A minibinder against an RNA polymerase sigma factor

The binder covers a largely helical surface on an RNA polymerase sigma factor from Gammaproteobacteria, where a patch of phenylalanines and leucines lies among charged and polar side chains. The binder has 63 residues and lays two helices across this patch. All structures and binding changes here come from computation on predicted interfaces, and none is measured.

Target sequence: MDLKGLFLKHADTLRGYLARKVRDPQLAADLVQESFLRLAQKPVGERIDNSQGYLYRTASNLLIDHIRQEARRKTDSVPHEALAEIEDEMAGLEA

Starting binder: RRPRSRSTSERRRLLWSLFDALVRMVREIDRRNADGDGGDDDSNRDFVDLLKAFRVVYQALRA

Predicted complex (target, then binder):
């Protein structure tokens, strides 16, 4: 598994997308780095056959967690359609 | 005396530039390992160490 190759291939795409979603370019960079750190922490015996897919799923989950956290701070709810849309958009970026 | 009036916009530009520096450093690790045929474990370890260092800097600058 070549983590640095995945970073060079996908990091700017993920950063740009996340920056648009969170309206905070610095937070977007942090989410990208956390996504790769989580990929790097996978146990050897639990390696995923599709590391790229795991990367984008992890980034999606981190974004969704942030959105839920912001909604709790504002006493808002997050529509399930908005969360599903994020997952679809991430799948499109991966392709 | 230099003013302490660095705006939020200046900080955001610096943090954005820091990500570009991270990309350059990762590219250098990739270039070195491609020539040396180093083990994936060694290059992955260097990459992870670099990410951890940049994450600490990002967290300090966001505070």
């Amino acid at each position: 598994m070549d983590l640095k190759g995945l970073f060079l291939k996908h990091a700017d795409t993920l950063r740009g997308y996340l920056a648009r979603k969170v309206r905070d370019p610095q937070l977007a960079a942090d989410l990208v780095q956390e996504s790769f750190l989580r990929l790097a922490q996978k146990p050897v015996g639990e390696r995923i056959d599709n590391s790229q897919g795991y990367l984008y799923r992890t980034a999606s989950n981190l974004l969704i967690d942030h959105i839920r956290q912001e909604a709790r701070r504002k006493t808002d709810s997050v529509p399930h359609e908005a969360l599903a849309e994020i997952e679809d958009e991430m799948a499109g970026l991966e392709a | 005396r230099r003013p302490r009036s660095r705006s939020t916009s200046e900080r955001r530009r610096l943090l954005w530039s820091l990500f570009d520096a991270l990309v350059r450093m990762v590219r250098e690790i990739d270039r070195r390992n491609a020539d040396g045929d180093g083990g994936d474990d060694d290059s992955n370890r260097d990459f992870v160490d670099l990410l951890k260092a940049f994450r600490v800097v990002y967290q300090a600058l966001r505070a």

At the outset, the binder's first helix runs over target F7, L8 and R15, while its second reaches target L3, Q33, F36 and L37. Every swap is in the binder, and each mutant is built on and compared with the incumbent, the best design so far.

Q: What is the expected binding outcome of Q59R?

A: Probably unchanged binding. Binder Q59, in the second helix, has no consistent partner. Arginine brings a positive charge toward target D30 but only grazes it, while binder Y58 loses contact with target Q33. Nearby opposite charges do not guarantee a salt bridge. The starting design remains the incumbent.

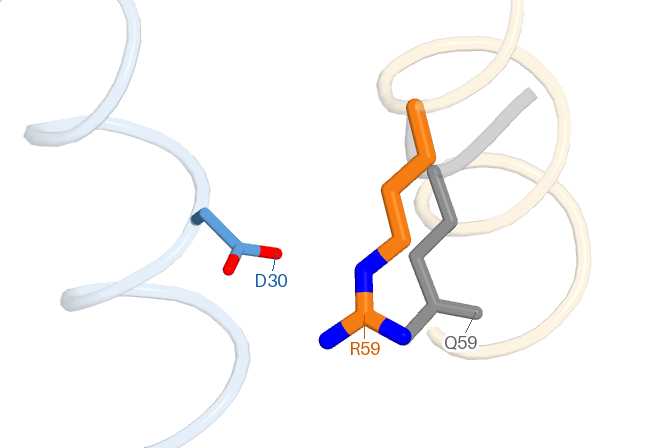
Q59R beside target D30, with the old side chain in gray, the new one in orange and target residues in blue. Here and below, any dashes link polar atoms that lie close in one sampled model; some don't hold up in repeat predictions, and the text doesn't count them.

Q: How is V23L expected to bind relative to the incumbent?

A: Likely comparably, so the swap is dropped. Valine and leucine at this first-helix position both rest against target F7. The extra carbon finds no new partner, and binder L51 slips off target F36. Either aliphatic side chain seems to serve.

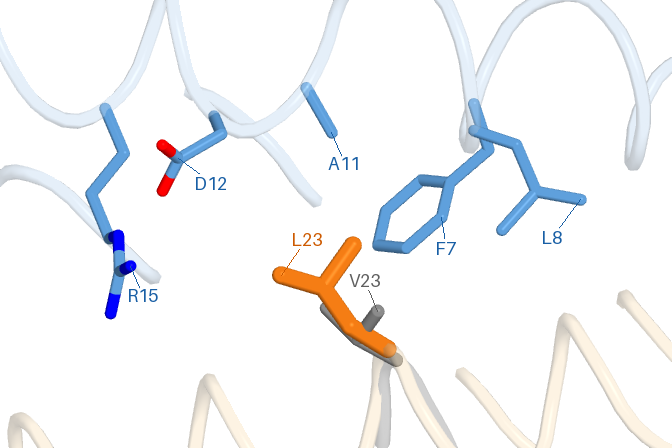
V23L with target F7, L8, A11, D12 and R15.

Q: Is predicted binding gained or reduced with L15F/I29A/D30A/F47Y?

A: Greatly reduced, and the mutant is discarded. It cannot be placed reliably on the target, so only the old contacts offer clues. In the first helix, L15 lies against target Q26, I29 brushes target K4, and D30 forms a salt bridge with that lysine. In the second, F47 nestles among target L3, K4, F7 and F36. Losing the charge pair or pushing a hydroxyl into that greasy cluster could be costly, but no single swap can be blamed.

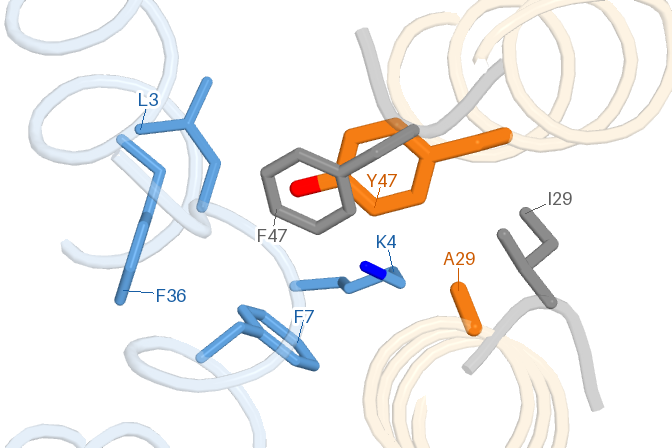
F47Y and I29A, laid onto the earlier design's pose, with target L3, K4, F7 and F36.

Q: In the model, does I29A alone help, hurt or stay neutral?

A: It is neutral, and I29 stays. Alanine sits against target K4, which isoleucine only skims, but that lysine loses its salt bridge to binder D30 and its contacts with binder N33 and S43. The model tolerates this rearrangement, so I29A by itself does not account for the previous result.

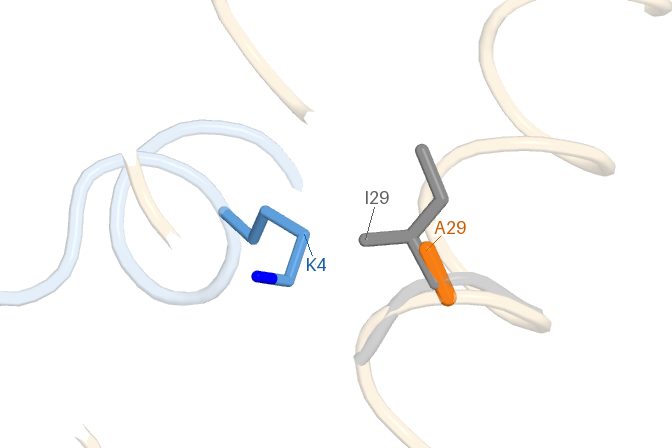
I29A next to target K4.

Q: In which direction is D40V predicted to shift affinity?

A: Neither; affinity is likely unchanged. Binder D40, in the second helix, has no steady contact. Valine removes a negative charge and just reaches target M1 and D2, apparently too lightly to matter. The incumbent stands.

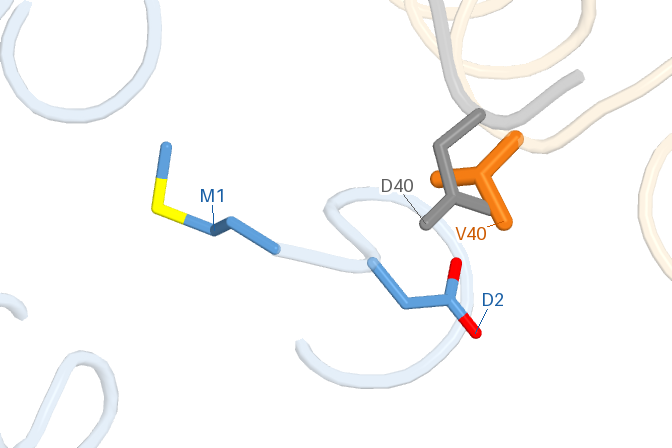
D40V near target M1 and D2.

Q: How does K52M fare against the incumbent?

A: It probably matches it and is not kept. Methionine might seem a better neighbor for target L37 than lysine, but from this second-helix position both only brush it. A hydrophobic side chain offers little unless it buries surface.

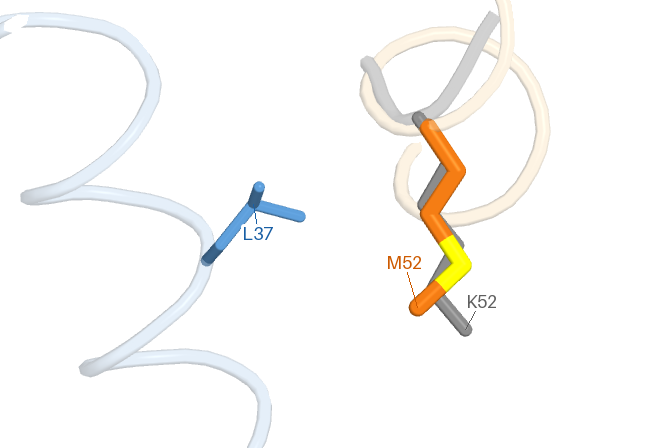
K52M beside target L37.

Q: What binding outcome is expected from R62Q?

A: Probably no change. Near the end of the second helix, R62 forms a salt bridge with target D24 and leans on target L27. Glutamine instead lies against target Q26 and hydrogen bonds to it. One polar arrangement appears to substitute for the other, and R62 stays.

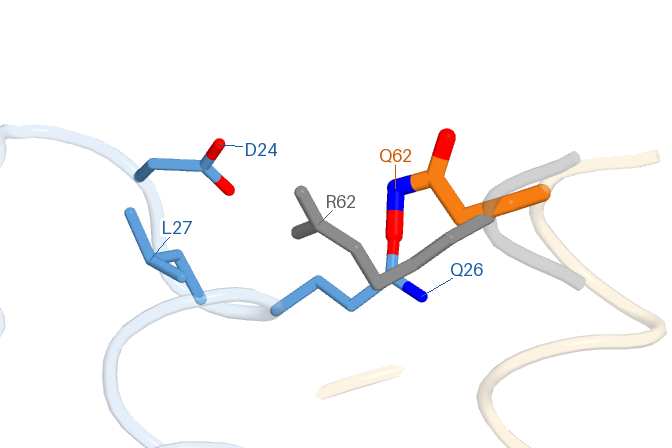
R62Q with target D24, Q26 and L27.

Q: How is I29F expected to compare with the incumbent?

A: Likely on a par, so it is set aside. The ring makes fuller contact with target K4 than isoleucine does, while binder S43 loses touch with that lysine. With alanine and phenylalanine both tolerated, position 29 looks indifferent to size.

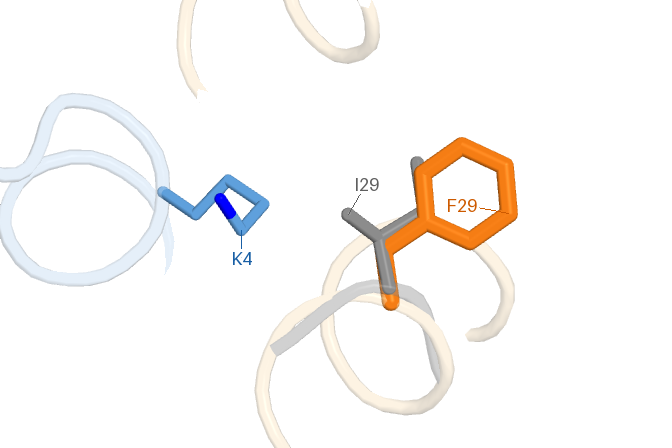
I29F next to target K4.

Q: Does the model show binding gained or reduced with F19W/D40V/D41E/Q59R?

A: Gained, and this mutant becomes the incumbent with all four swaps. In the first helix, W19 keeps the contacts of F19 with target F7, A11, R15, A29 and V32, and its indole NH adds a hydrogen bond to target D12. In the second, R59 now forms a salt bridge with target D30, V40 skims target M1 and D2, and E41, like D41, has no steady partner.

Elsewhere, binder N33 gains a hydrogen bond to target K4, while binder D20 loses its salt bridge to target R15. Since D40V and Q59R are each neutral alone, the larger ring is a plausible contributor, but it is never tested separately and the swaps may cooperate.

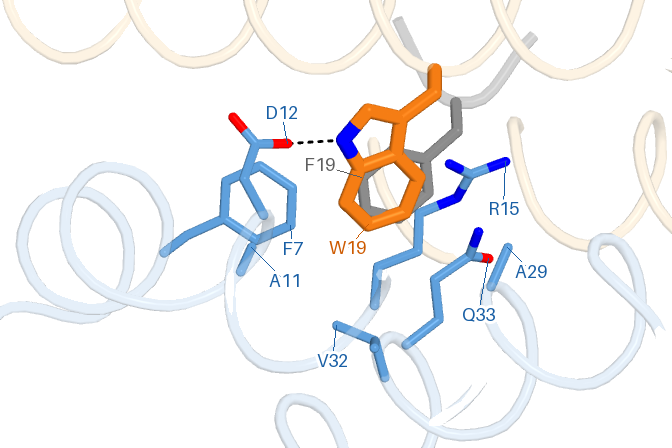
F19W with target F7, A11, D12, R15, A29, V32 and Q33.

Q: Is A34K predicted to help, hurt or be neutral?

A: Neutral, and it is not adopted. Neither alanine nor lysine at this first-helix position engages the target, so the new charge has nothing to pair with. Binder V40 settles closer to target D2 without evident benefit.

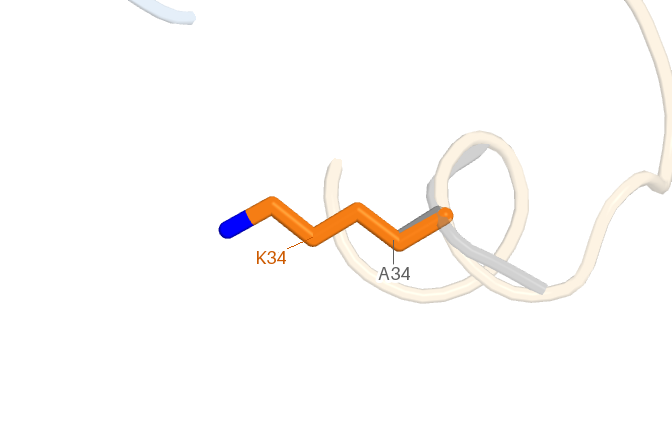
A34K, with no target residue close enough to be drawn.

Q: Which way is L22K predicted to move affinity?

A: Downward; affinity likely drops, so L22 stays. This first-helix leucine rests on target F7. Lysine keeps that contact and adds a hydrogen bond to target Q33, but binder R55 loses both its backbone hydrogen bond involving Q33 and its salt bridge to target D30. A charge beside the aromatic patch probably costs more in shed water and disturbed neighbors than the new bond repays.

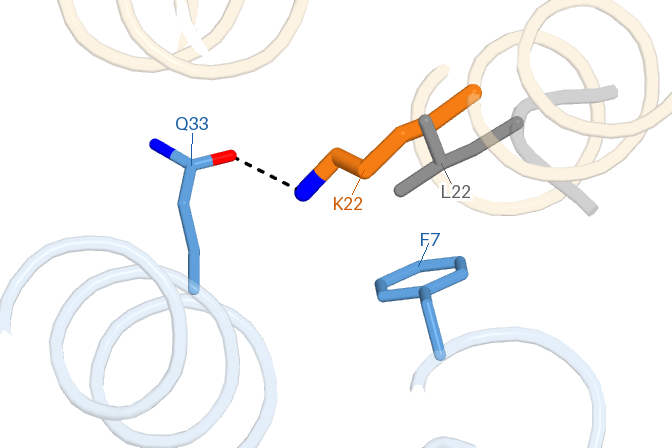
L22K with target F7 and Q33.

Q: How does S43W measure up to the incumbent?

A: It probably underperforms and is dropped. Serine and tryptophan both contact target K4 from the second helix. With the larger residue, binder N33 loses its hydrogen bond to K4, and binder R55 and Y58 lose interactions with target Q33. The bulk may nudge the helix out of position without finding a new partner.

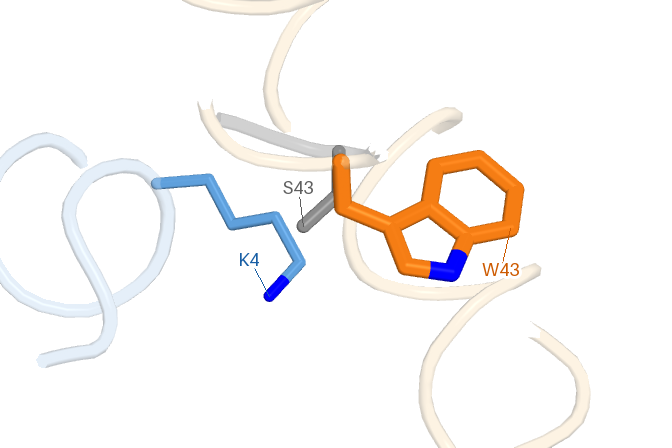
S43W beside target K4.

Q: What is the expected binding outcome of L22S/D30F/N33R/R55D?

A: Probably much diminished binding, and the incumbent stands. In the first helix, S22 no longer reaches target F7, F30 touches target K4 but cannot form a salt bridge, and R33 loses the hydrogen bond to that lysine. In the second, R55 pairs with target D30 and E34 and lies along target Q33 and L37, whereas D55 gives this up and sets a negative charge near target D30. Each change is a plausible liability, and their shares cannot be separated.

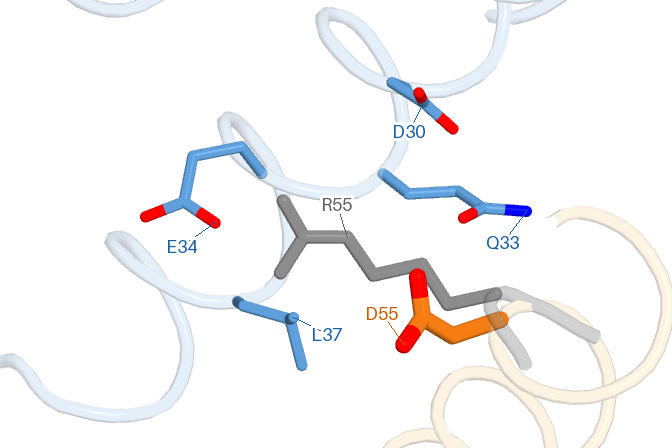
R55D with target D30, Q33, E34 and L37.

Q: How is R55H expected to bind relative to the incumbent?

A: Likely better, making it the new incumbent. Histidine gives up the salt bridges to target D30 and E34, yet hydrogen bonds to D30 and still lies against target Q33, E34 and L37. Elsewhere, binder L22 regains target Q33, V23 regains target F7, and L51 regains target F36, though K52 loosens from target L37. The compact ring may let both helices seat more closely, outweighing the lost charge pairs.

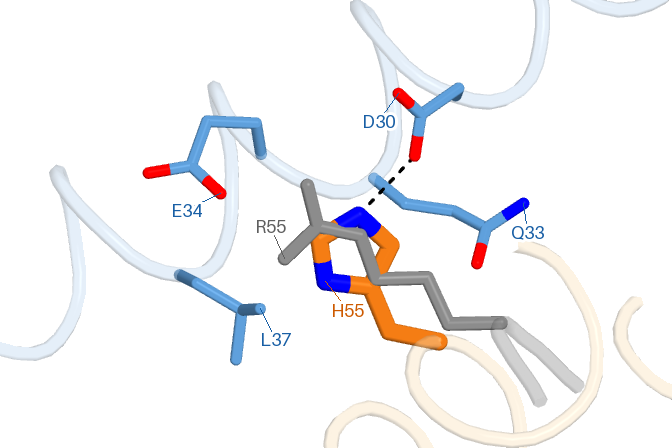
R55H with target D30, Q33, E34 and L37.

Q: Is binding predicted to be gained or reduced with V40K/V48T/H55F/R59E?

A: Sharply reduced, and none of these second-helix swaps is kept. The model finds no dependable arrangement for the complex. In the incumbent, V40 skims target M1 and D2, V48 skims target L3 and A40, and H55 and R59 both bond to target D30. Phenylalanine cannot supply the hydrogen bond and glutamate should repel that aspartate, a reasonable but unisolated explanation.

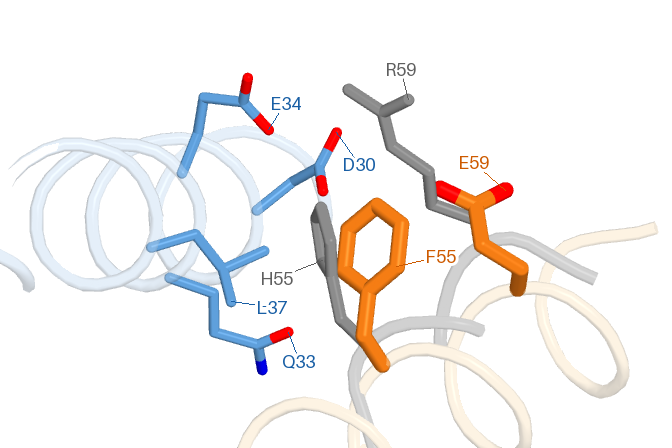
H55F and R59E with target D30, Q33, E34 and L37.

Q: Does the model rate D30A/F47L/V48F/R59Q as helpful, harmful or neutral?

A: Very harmful, so the incumbent is retained. Binder A30 loses the salt bridge to target K4 and the contact with target L8. L47 keeps only target L3, letting go of K4, F7 and F36. Q59 holds target D30 by a hydrogen bond in place of a salt bridge. F48 does reach target L37, A40 and Q41, but added contact at the rim seemingly cannot offset the combined losses.

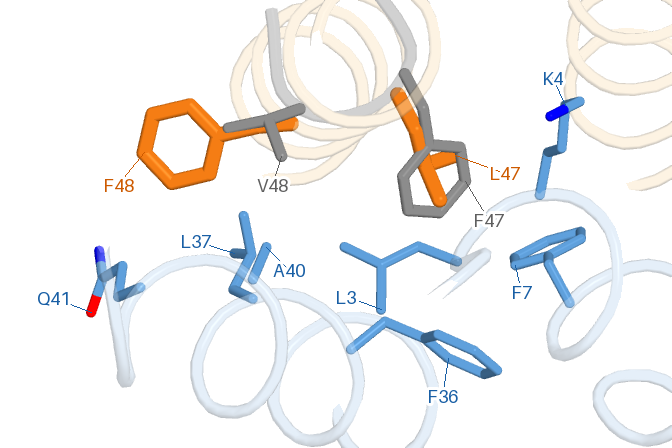
F47L and V48F with target L3, K4, F7, F36, L37, A40 and Q41.

Q: In which direction is K52A expected to shift affinity?

A: Neither; affinity likely holds steady, and K52 stays. Alanine, like lysine, makes only glancing contact with target L37. Together with K52M, this suggests that neither charge nor length matters much here.

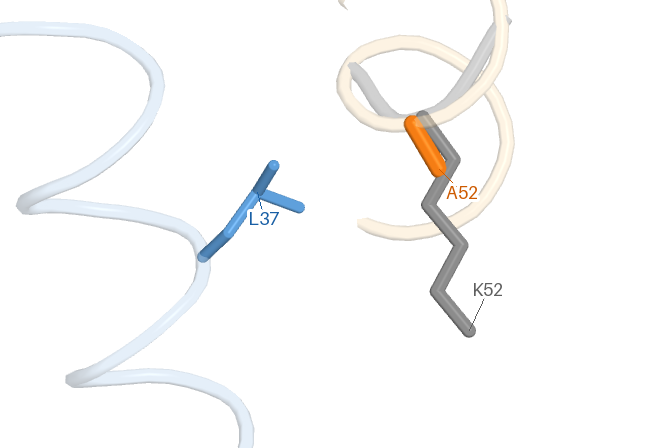
K52A beside target L37.

Q: How does W16E compare with the incumbent?

A: It probably outperforms it and becomes the incumbent. In the first helix, W16 lies against target R15, whereas glutamate merely grazes target Q26. An acid near that arginine might be electrostatically favorable, but no salt bridge appears, and the contacts do not explain the gain.

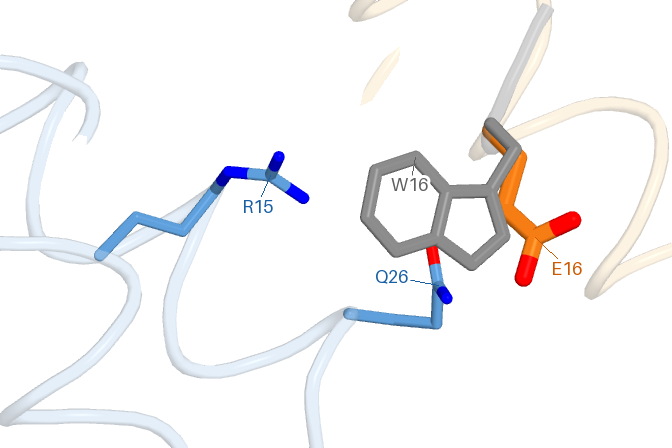
W16E with target R15 and Q26.

The best design overall is therefore W16E/F19W/D40V/D41E/R55H/Q59R. Its interface is modelled with confidence, and it is predicted to bind far better than the starting design.

Final binder: RRPRSRSTSERRRLLESLWDALVRMVREIDRRNADGDGGVEDSNRDFVDLLKAFHVVYRALRA

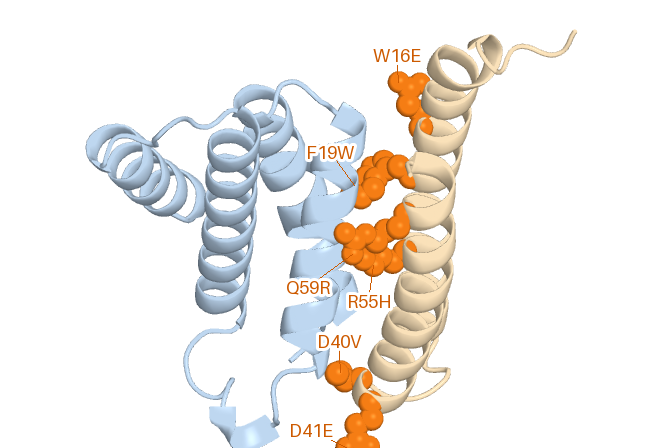
The final complex, with the target in pale blue, the binder in pale orange and the side chains that differ from the start as orange spheres.

For this target, the predictions favor a hydrophobic center around its F7. Binder W19 and F47 supply the aromatic surface, with aliphatic L22, V23, V26 and L51 filling in against target F7, L8, F36 and L37. The hydrogen bond from W19 to target D12 is absent from the final model, so the ring's packing looks like the more durable feature. Both replacements of F47 occur in mutants predicted to bind far worse, though always alongside other swaps.

Around that center, the predictions favor matched polar partners. Target K4 takes an acid at binder 30 and an amide at 33, with a small residue at 43, while binder N44 hydrogen bonds to the backbone of target M1 and L3. Target D30 takes a compact hydrogen-bonding histidine at binder 55 and arginines at 59 and 62, with binder Y58 lying alongside. Glutamate is preferred to tryptophan at binder 16, while positions 29, 34, 40 and 52 tolerate the swaps tried singly.

The predictions argue against lysine at binder 22 and tryptophan at 43. Less directly, since the evidence comes from combined swaps, they also argue against disturbing F47, stripping target K4 of its polar partners, or placing acids at binder 55 or 59, opposite target D30.